# A nanobody against a DUF2808 protein

The target is a DUF2808 domain-containing protein from Pleurocapsales: MKKLLIYTSVLSLILAGIPTKILAKDSHGIEGTSHIIGAGAFPFKRLRASHPNHYLRIHVQGQAISSLTIELPEAMTIKDGVKVTDETGTELKPKVTLDPEKVTLAFAQPIAPDTTLSIKLKDVHRERFIIRTLMYRINVLKVGMEREVSLGVARIHTD

The starting binder is a nanobody, numbered sequentially along its chain: QVQLVESGGGLVQAGGSLRLSCAVSGRTFFNLAIGWFRQAPGKEREFVAGIEVIFGNTYVADSAKGRFTISRDNAKNSVYLQMDSLKPEDTALYYCAATTPTTFDYQRLFSNMDYWGQGTQVTVSS

Structure prediction before any mutation:
């Protein structure tokens, strides 16, 4: 029964003024925002000779997303397409648009919150091997919104 | 919450083979990188081989290359370590461990594992 903090906070919430959203949502209600979990290249050895795959992992939280955009670094090409898989091992087959500067993934069914997307960029070719860190900016379009939201930058070390 | 259960250890003659299994419970199997580690008496625990589950990329330590193979069975949520040409030096307690990968640099990926099994003993006799 010791919801003493809650009962004390009902009596003490007058002093704290904590929004009900934070208290109700700390553990169950409003989760965090979509974010980048990780990124990398494989195989790592002989990256210049092997044309590796690049991998991105995104945790979808909050609102569902209808699309995901990956802004590509300069002077690189994805030669063998893109594969997307969720945390259950199910291959998702979004509509993929490959432009020189970006990849757009459009999902026929929105990706629900609490989904982990694993994205494989296949057969990555690079023109500039001096650059040791590639930066991919990740944006999502949330259901019900008109503008993409940036999730920040995924960094891949190529050395 | 991830639970790992190792099996397949035992006593084997030098030159023989064993297959270790790591059964993974929980609904996040495909989010995991899973590694095999071993600890011989008086030694520090060392990495043996690992796999990133969703894409199947594998990594094998130099000491095990050519002799040990790591694989997965997605239908059984399991990872296997096939150990061939066993030597007495391979005698150790073998652990399965898992983490959610944030990188695909295998040296970093397997250096800080979140979940550990209890281990299975492998003993290689001369």
């Amino acid at each position: 029964m010791k919801k003493l903090l809650i009962y004390t906070s009902v009596l003490s919430l007058i002093l704290a003024g904590i929004p009900t959203k934070i208290l109700a949502k700390d553990s169950h209600g409003i989760e965090g925002t979509s974010h980048i979990i990780g990124a990398g290249a494989f195989p790592f050895k002989r990256l210049r000779a092997s044309h590796p795959n690049h991998y991105l992992r995104i945790h979808v939280q909050g609102q569902a997303i209808s699309s995901l955009t990956i802004e590509l670094p300069e002077a690189m090409t994805i030669k063998d397409g893109v594969k997307v898989t969720d945390e259950t091992g199910t291959e998702l087959k979004p509509k993929v648009t490959l432009d020189p500067e970006k990849v757009t993934l459009a999902f026929a069914q929105p990706i629900a919150p609490d989904t982990t997307l694993s994205i494989k960029l296949k057969d990555v070719h690079r023109e500039r091997f001096i650059i040791r860190t590639l930066m991919y900016r990740i944006n999502v379009l949330k259901v019900g919104m008109e503008r993409e939201v940036s999730l920040g930058v995924a960094r891949i070390h190529t050395d | 919450q991830v639970q790992l259960v190792e099996s397949g250890g035992g006593l084997v003659q030098a030159g023989g083979s064993l297959r270790l299994s790591c059964a993974v419970s929980g609904r996040t199997f495909f989010n995991l990188a899973i590694g095999w580690f071993r600890q011989a008496p008086g030694k520090e625990r060392e990495f043996v081989a690992g796999i990133e589950v969703i894409f199947g990329n594998t990594y094998v330590a130099d000491s095990a290359k050519g002799r040990f193979t790591i694989s997965r069975d997605n239908a059984k949520n399991s990872v296997y370590l096939q150990m061939d040409s066993l030597k007495p030096e391979d005698t150790a307690l073998y652990y399965c461990a898992a983490t959610t990968p944030t990188t695909f640099d295998y040296q970093r990926l397997f250096s800080n594992m979140d979940y550990w099994g209890q281990g299975t003993q492998v003993t290689v006799s001369s």

Every structure and binding change here comes from a computational model, not from measurement.

## The binding loops and the target's strands

Does changing the binder's isoleucine 54 to valine raise, lower or preserve predicted binding? It preserves it. Both side chains rest against the target's Thr85 and Ser118, so this CDR2 position seems able to spare a carbon. The starting design remains the incumbent, our best so far and the basis of the next mutant.

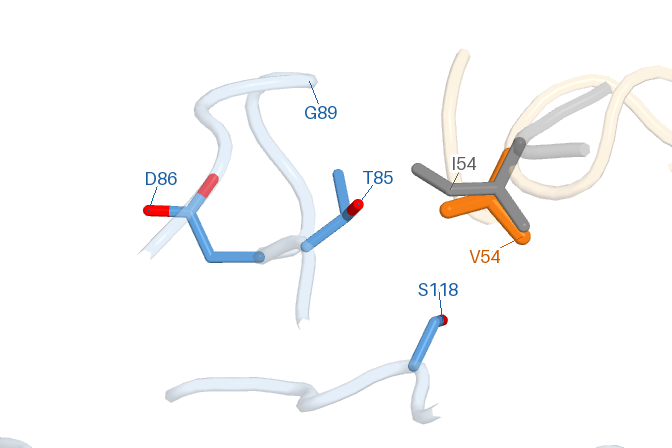
Isoleucine 54 to valine, with the old side chain gray, the new one orange and target residues, including Thr85 and Ser118, blue. Only one of the repeated predictions is pictured each time, with dashes for its possible hydrogen bonds; the description keeps to bonds found in a majority of the models.

How is binding affected by phenylalanine 55 to tyrosine with proline 101 to alanine? Negatively, the model predicts. The binder's Phe55 lies against the target's Tyr55, Ser118, Ile119 and Lys120, while Pro101 in CDR3 touches target Arg57 and hydrogen-bonds to it through the backbone. The mutant cannot be placed reliably, so we cannot separate the added hydroxyl from the lost proline ring.

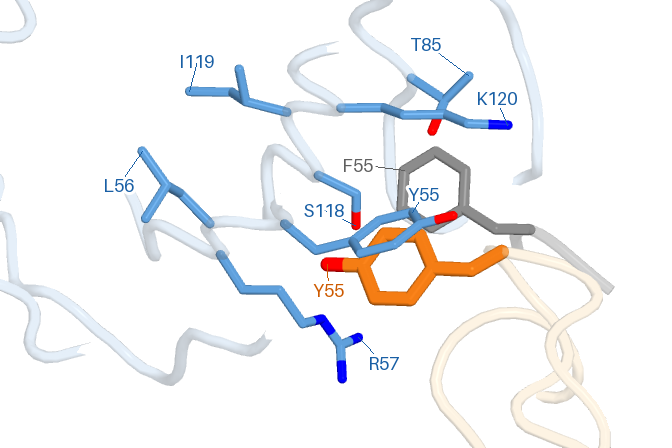
Phenylalanine 55 to tyrosine, beside target Tyr55, Ser118, Ile119 and Lys120.

Does predicted binding rise after phenylalanine 30 to tryptophan and phenylalanine 104 to valine? No, it falls. Phe30 in CDR1 covers the target's loop from Glu87 to Gly89, and Phe104 in CDR3 covers target Ala39, Gly40 and Tyr55. Crowding at one site or lost coverage at the other could be responsible, but the mutant's position is uncertain.

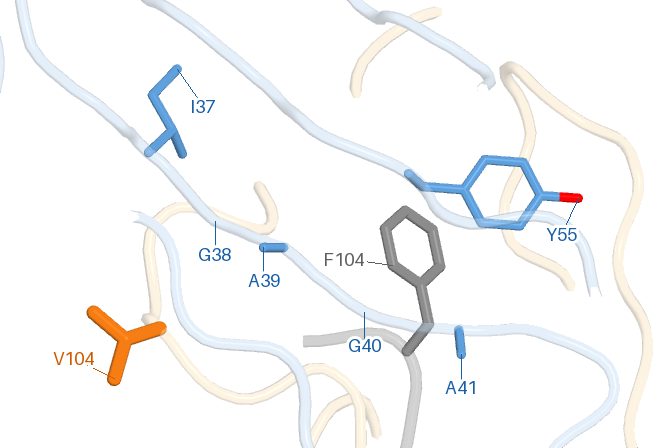
Phenylalanine 104 to valine, overlaid on the incumbent's pose near target Ala39, Gly40 and Tyr55.

Does tyrosine 59 to methionine with phenylalanine 104 to tryptophan raise, lower or preserve predicted binding? It raises it greatly, and this mutant becomes the incumbent. Trp104 gives up target Ala39 but keeps Gly40 and Tyr55 and reaches Phe42 and Arg57, while the binder's Phe55 gains target Lys83. A broad indole plausibly suits the space over a glycine, flanked by aromatic rings and an arginine. Neither residue at 59 holds a contact, which points to the tryptophan without yet isolating it.

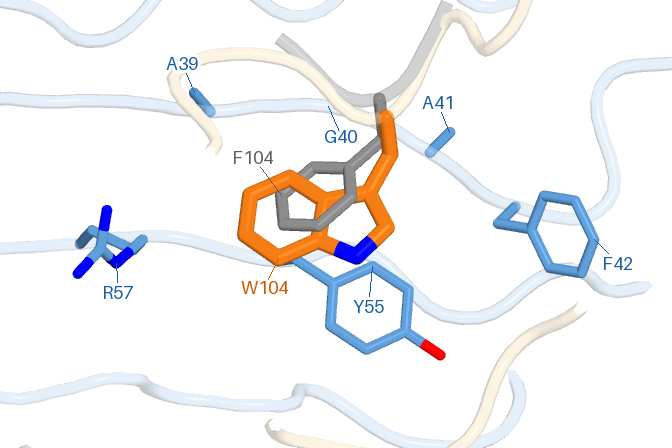
Phenylalanine 104 to tryptophan, among target Gly40, Phe42, Tyr55 and Arg57.

## Around the target's Ala39, Phe42 and Arg57

What does threonine 103 to serine do to modelled binding? It weakens it sharply. Thr103 only grazes target Ala39, and serine makes no lasting contact. Yet the binder shifts: its Gln107 finds target Phe44, but its Asn31 loses target Arg57 and Glu87, and its Phe55 loses Lys83. Perhaps threonine's branched side chain helps hold CDR3 in shape.

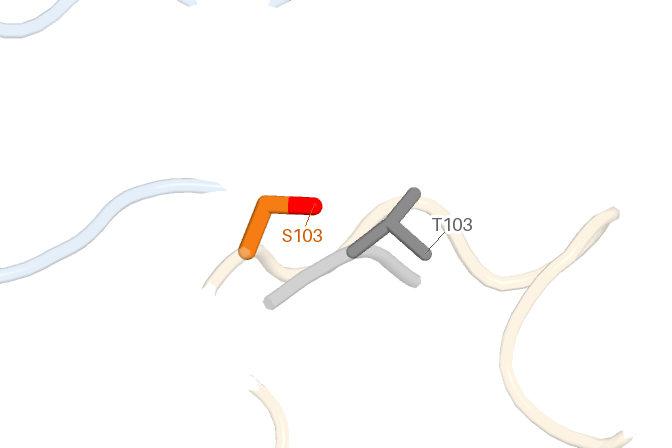
Threonine 103 to serine, with the earlier binder overlaid on the new pose.

Is binding expected to rise after phenylalanine 30 to arginine, asparagine 31 to aspartate and proline 101 to asparagine? No, it falls steeply, and no dependable complex emerges. In the incumbent, Phe30 leans on target Thr88 and Gly89, while Asn31 and the Pro101 backbone hydrogen-bond to target Arg57. Aspartate could in principle pair with that arginine, but it would also sit near the target's acidic Glu87. Any of the three substitutions may contribute.

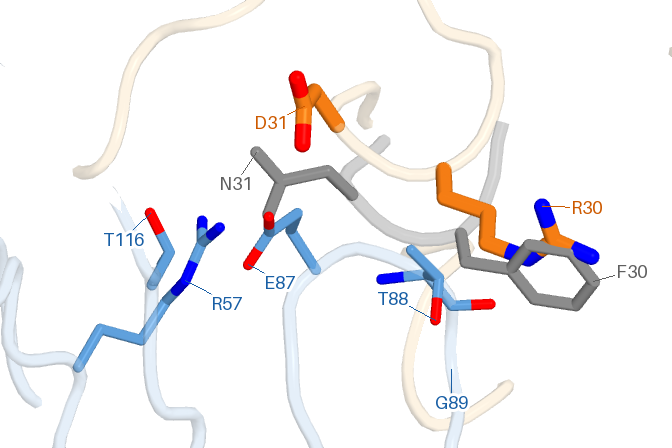
Phenylalanine 30 to arginine and asparagine 31 to aspartate, near target Arg57, Glu87 and Thr88.

Will tyrosine 106 to isoleucine strengthen, weaken or preserve predicted binding? It weakens it greatly. Either residue touches target Phe42, but the binder moves and its Trp104 loses that same ring. The flat tyrosine may support an aromatic cluster in a way that branched isoleucine cannot.

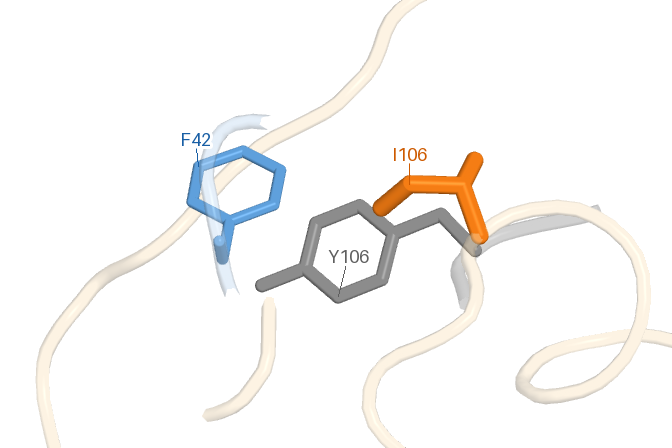
Tyrosine 106 to isoleucine, beside target Phe42.

How does binding respond to isoleucine 54 to asparagine, phenylalanine 55 to proline and threonine 102 to glutamine? Very badly in the model, which finds no convincing arrangement. The incumbent's Ile54 meets target Arg57 and Ser118, its Phe55 spans target Tyr55, Lys83, Ser118 and Lys120, and its Thr102 shares a backbone hydrogen bond with target Ala39. Replacing two large hydrophobic neighbours probably costs packing, and proline may also bend CDR2.

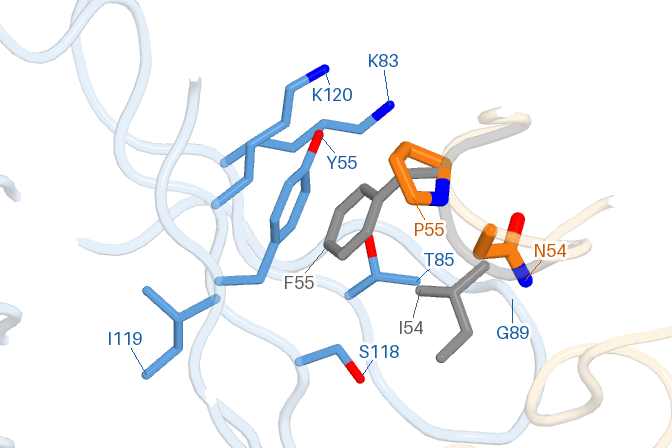
Isoleucine 54 to asparagine and phenylalanine 55 to proline, overlaid on the incumbent's pose near target Tyr55, Thr85 and Ser118.

Does predicted binding improve with phenylalanine 30 to tyrosine, isoleucine 54 to aspartate and threonine 103 to leucine? No, it drops a long way. The substitutions add a hydroxyl by target Thr88 and Gly89, a charge where isoleucine meets target Arg57 and Ser118, and bulk by target Ala39. Without a trustworthy structure, we cannot divide the blame.

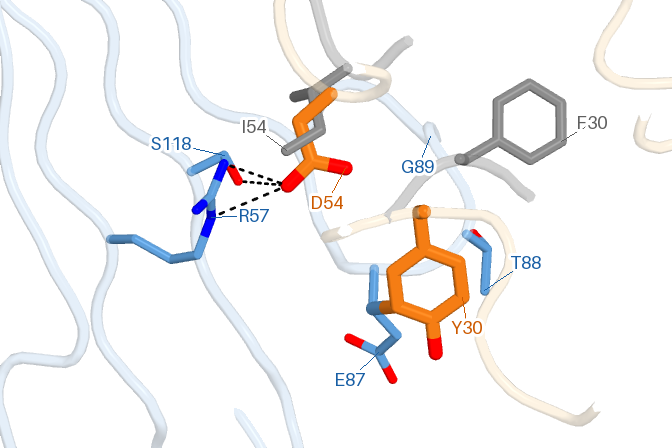
Phenylalanine 30 to tyrosine and isoleucine 54 to aspartate, near target Arg57, Thr88 and Ser118.

Does phenylalanine 55 to valine with tyrosine 106 to aspartate raise, lower or preserve computed binding? It lowers it severely, leaving the binder's placement unresolved. One substitution removes the ring lying between the target's Tyr55 and lysines, and the other removes the ring on target Phe42. Lost aromatic surface is a likely cause.

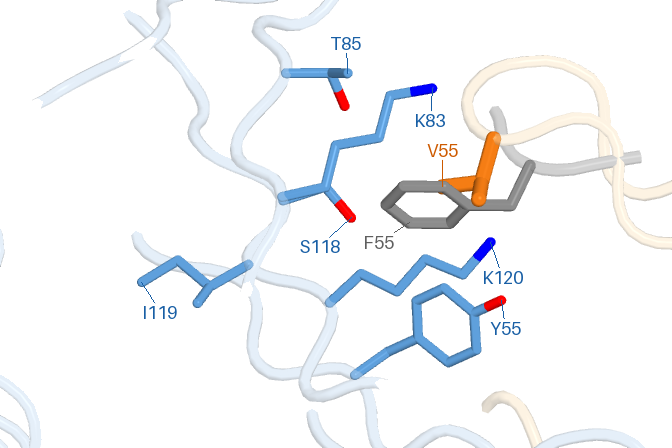
Phenylalanine 55 to valine, among target Tyr55, Lys83, Ser118 and Lys120.

## The aromatic contacts of CDR2 and CDR3

How is predicted binding affected by methionine 59 to tyrosine? Positively, and this mutant takes over as incumbent. Methionine has no stable contact, whereas the restored tyrosine, in a shifted pose, meets target Phe42 as the binder's Tyr106 leaves it. Ring-against-ring packing may explain the gain. The design now differs from the start only by Trp104, so that substitution earns the credit for the progress so far.

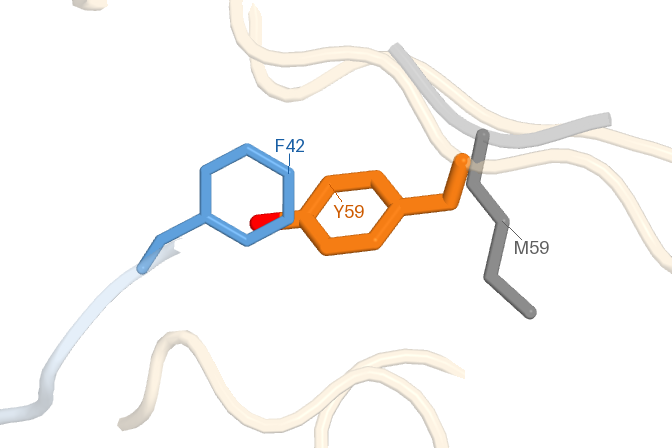
Methionine 59 to tyrosine, beside target Phe42.

Does modelled binding rise after asparagine 57 to glutamate, tryptophan 104 to phenylalanine and aspartate 114 to tyrosine? No, it falls heavily, with no reliable fit. Undoing Trp104 presumably hurts. So might replacing the binder's Asn57, which touches target Phe42 and hydrogen-bonds to target Tyr55. The binder's Asp114 has no regular contact to lose.

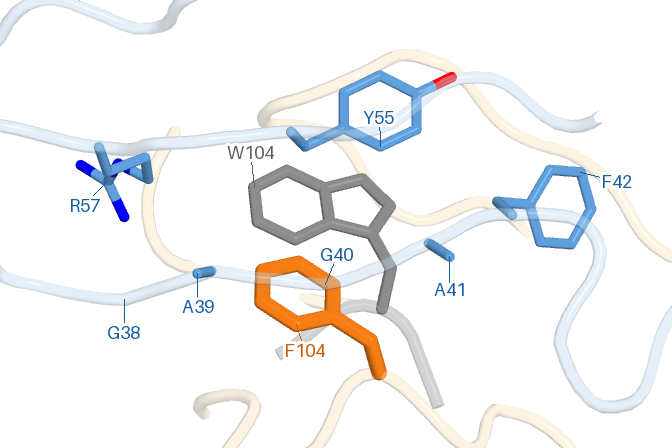
Tryptophan 104 to phenylalanine, among target Gly40, Phe42, Tyr55 and Arg57.

Will phenylalanine 55 to glutamate with aspartate 114 to glycine raise, lower or preserve predicted binding? It lowers it greatly, even though Glu55 forms salt bridges with target Lys83 and Lys120. Packing against target Ser118 and Ile119 disappears, and the binder's Ile54 slides from target Arg57 to Thr85. Surface salt bridges compete with water and may not repay the loss of a ring, though the glycine could also loosen CDR3.

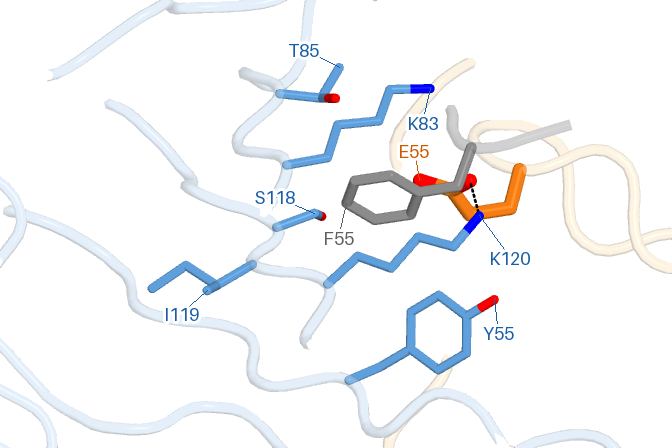
Phenylalanine 55 to glutamate, near target Tyr55, Lys83 and Lys120.

What happens to binding with phenylalanine 55 to glutamate, asparagine 57 to valine and threonine 102 to histidine? It is predicted to suffer badly, and the model cannot settle the complex. The ring at 55 is gone again, and valine's side chain cannot hydrogen-bond to target Tyr55. Whether histidine disturbs the backbone bond to target Ala39 is unknown.

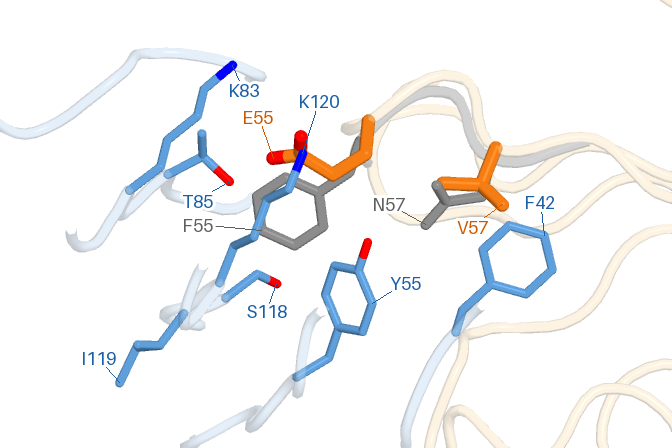
Phenylalanine 55 to glutamate and asparagine 57 to valine, overlaid on the incumbent's pose near target Phe42, Tyr55 and Lys120.

Does predicted binding rise after threonine 99 to glutamate, threonine 100 to tryptophan and tryptophan 104 to isoleucine? No, it plunges, with no credible pose. The binder's Thr99 makes no consistent contact and its Thr100 merely brushes target Arg57, whereas Trp104 covers target Ala39, Gly40, Phe42, Tyr55 and Arg57. The missing indole is the main suspect, though it is not tested alone.

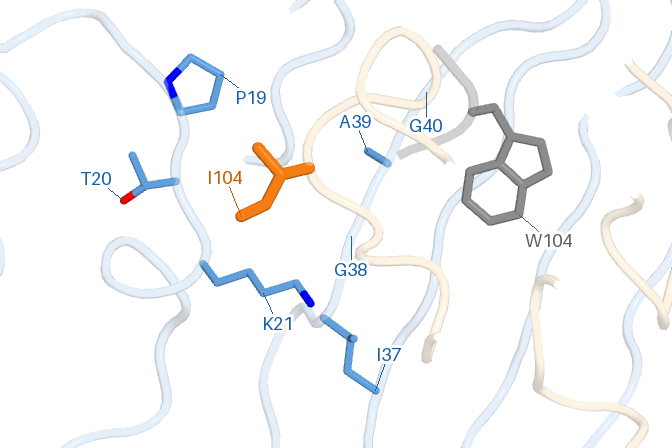
Tryptophan 104 to isoleucine, overlaid on the incumbent's pose near target Ile37, Ala39 and Gly40.

## Neighbours of the aromatic residues

Does threonine 58 to valine raise, lower or preserve expected binding? It preserves it, and the incumbent stays. The pose moves, but these similarly shaped residues both just skim target Phe42, suggesting that the hydroxyl matters little.

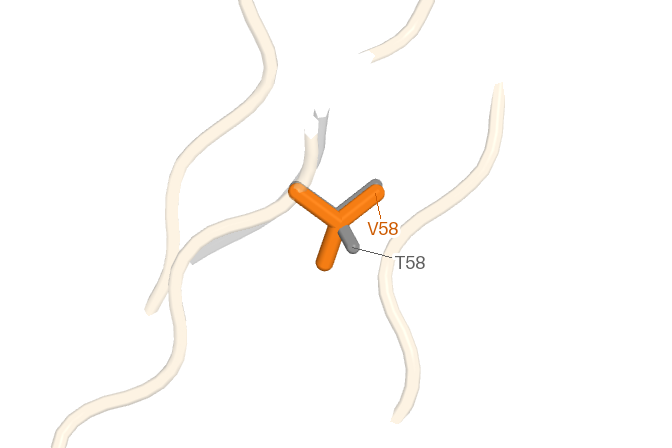
Threonine 58 to valine, with the earlier binder overlaid on the new pose.

How is predicted binding affected by isoleucine 54 to valine, threonine 58 to valine and proline 101 to valine? Favourably, and all three pass into the incumbent. As the binder shifts, position 54 trades target Arg57 for Thr85 and Ser118, and Trp104 releases target Phe42 and Arg57. Val101 keeps the backbone hydrogen bond to that arginine, and the backbones of Phe30 and Asn31 now join it, replacing Asn31's earlier bond. Phe30 also reaches target Glu87.

Cradling the arginine with backbone groups may be what helps. It is tempting to credit Val101, since the other substitutions are each neutral alone, but Val54 was tested without Trp104 and the three may cooperate.

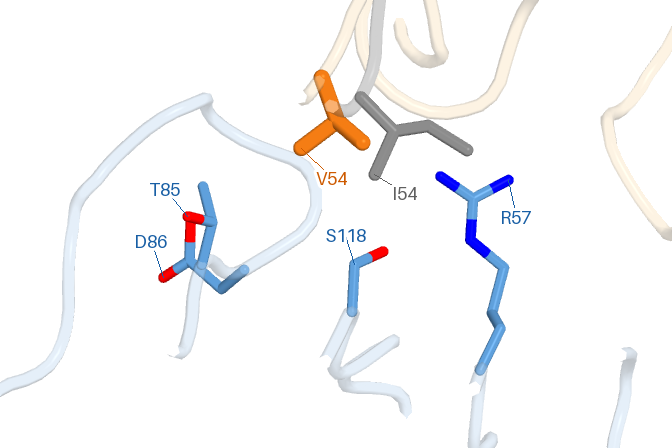
Isoleucine 54 to valine, with the earlier binder overlaid on the new pose near target Arg57, Thr85 and Ser118.

Does computed binding rise after asparagine 31 to isoleucine and threonine 103 to leucine? No, it falls sharply, and the mutant has no secure placement. Asn31 holds target Arg57 through its backbone, and Thr103 scarcely reaches target Ala39. Those contacts alone do not explain the loss, so altered loop shapes are a possibility.

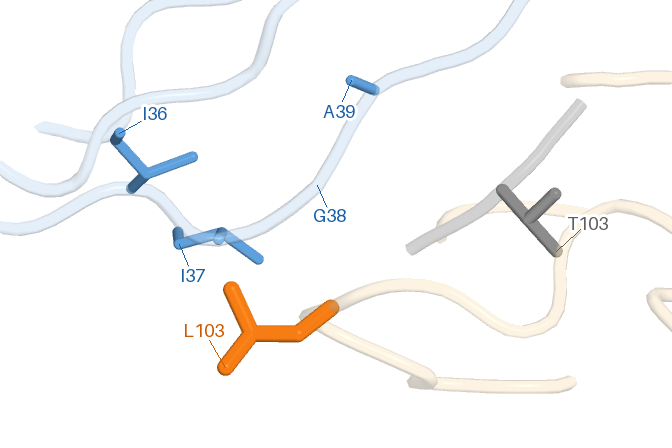
Threonine 103 to leucine, overlaid on the incumbent's pose near target Ile37, Gly38 and Ala39.

## The whole interface

The best design carries Val54, Val58, Val101 and Trp104, has a confidently modelled interface and is predicted to bind far better than the start: QVQLVESGGGLVQAGGSLRLSCAVSGRTFFNLAIGWFRQAPGKEREFVAGIEVVFGNVYVADSAKGRFTISRDNAKNSVYLQMDSLKPEDTALYYCAATTVTTWDYQRLFSNMDYWGQGTQVTVSS

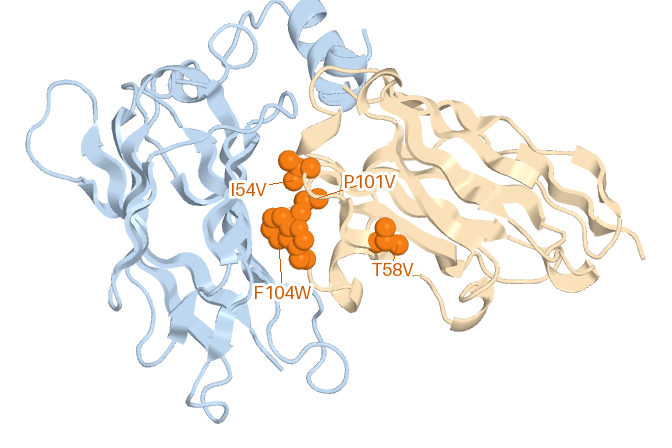
The final complex, with the target pale blue, the binder pale orange and side chains that differ from the start as orange spheres.

So what does this target want? The predictions favour aromatic side chains laid across its strands, above all the binder's Trp104 over target Ala39, Gly40 and Tyr55. They also favour keeping Phe55 against target Ser118 to Lys120, Tyr59 on target Phe42, and Phe30 on the target's Glu87 to Gly89 loop. Binder position 54 suits a modest hydrophobic residue, either valine or isoleucine.

The favoured polar contacts use uncharged binder groups: Asn57 bonding to target Tyr55, the backbone at 30, 31 and 101 to target Arg57, and the backbone at 102 to target Ala39. The predictions argue against trading rings for small or charged side chains, even where salt bridges are on offer, although much of that evidence comes from combined substitutions. They also favour keeping the binder's Thr103 and Tyr106, where a single substitution is very costly despite little direct contact.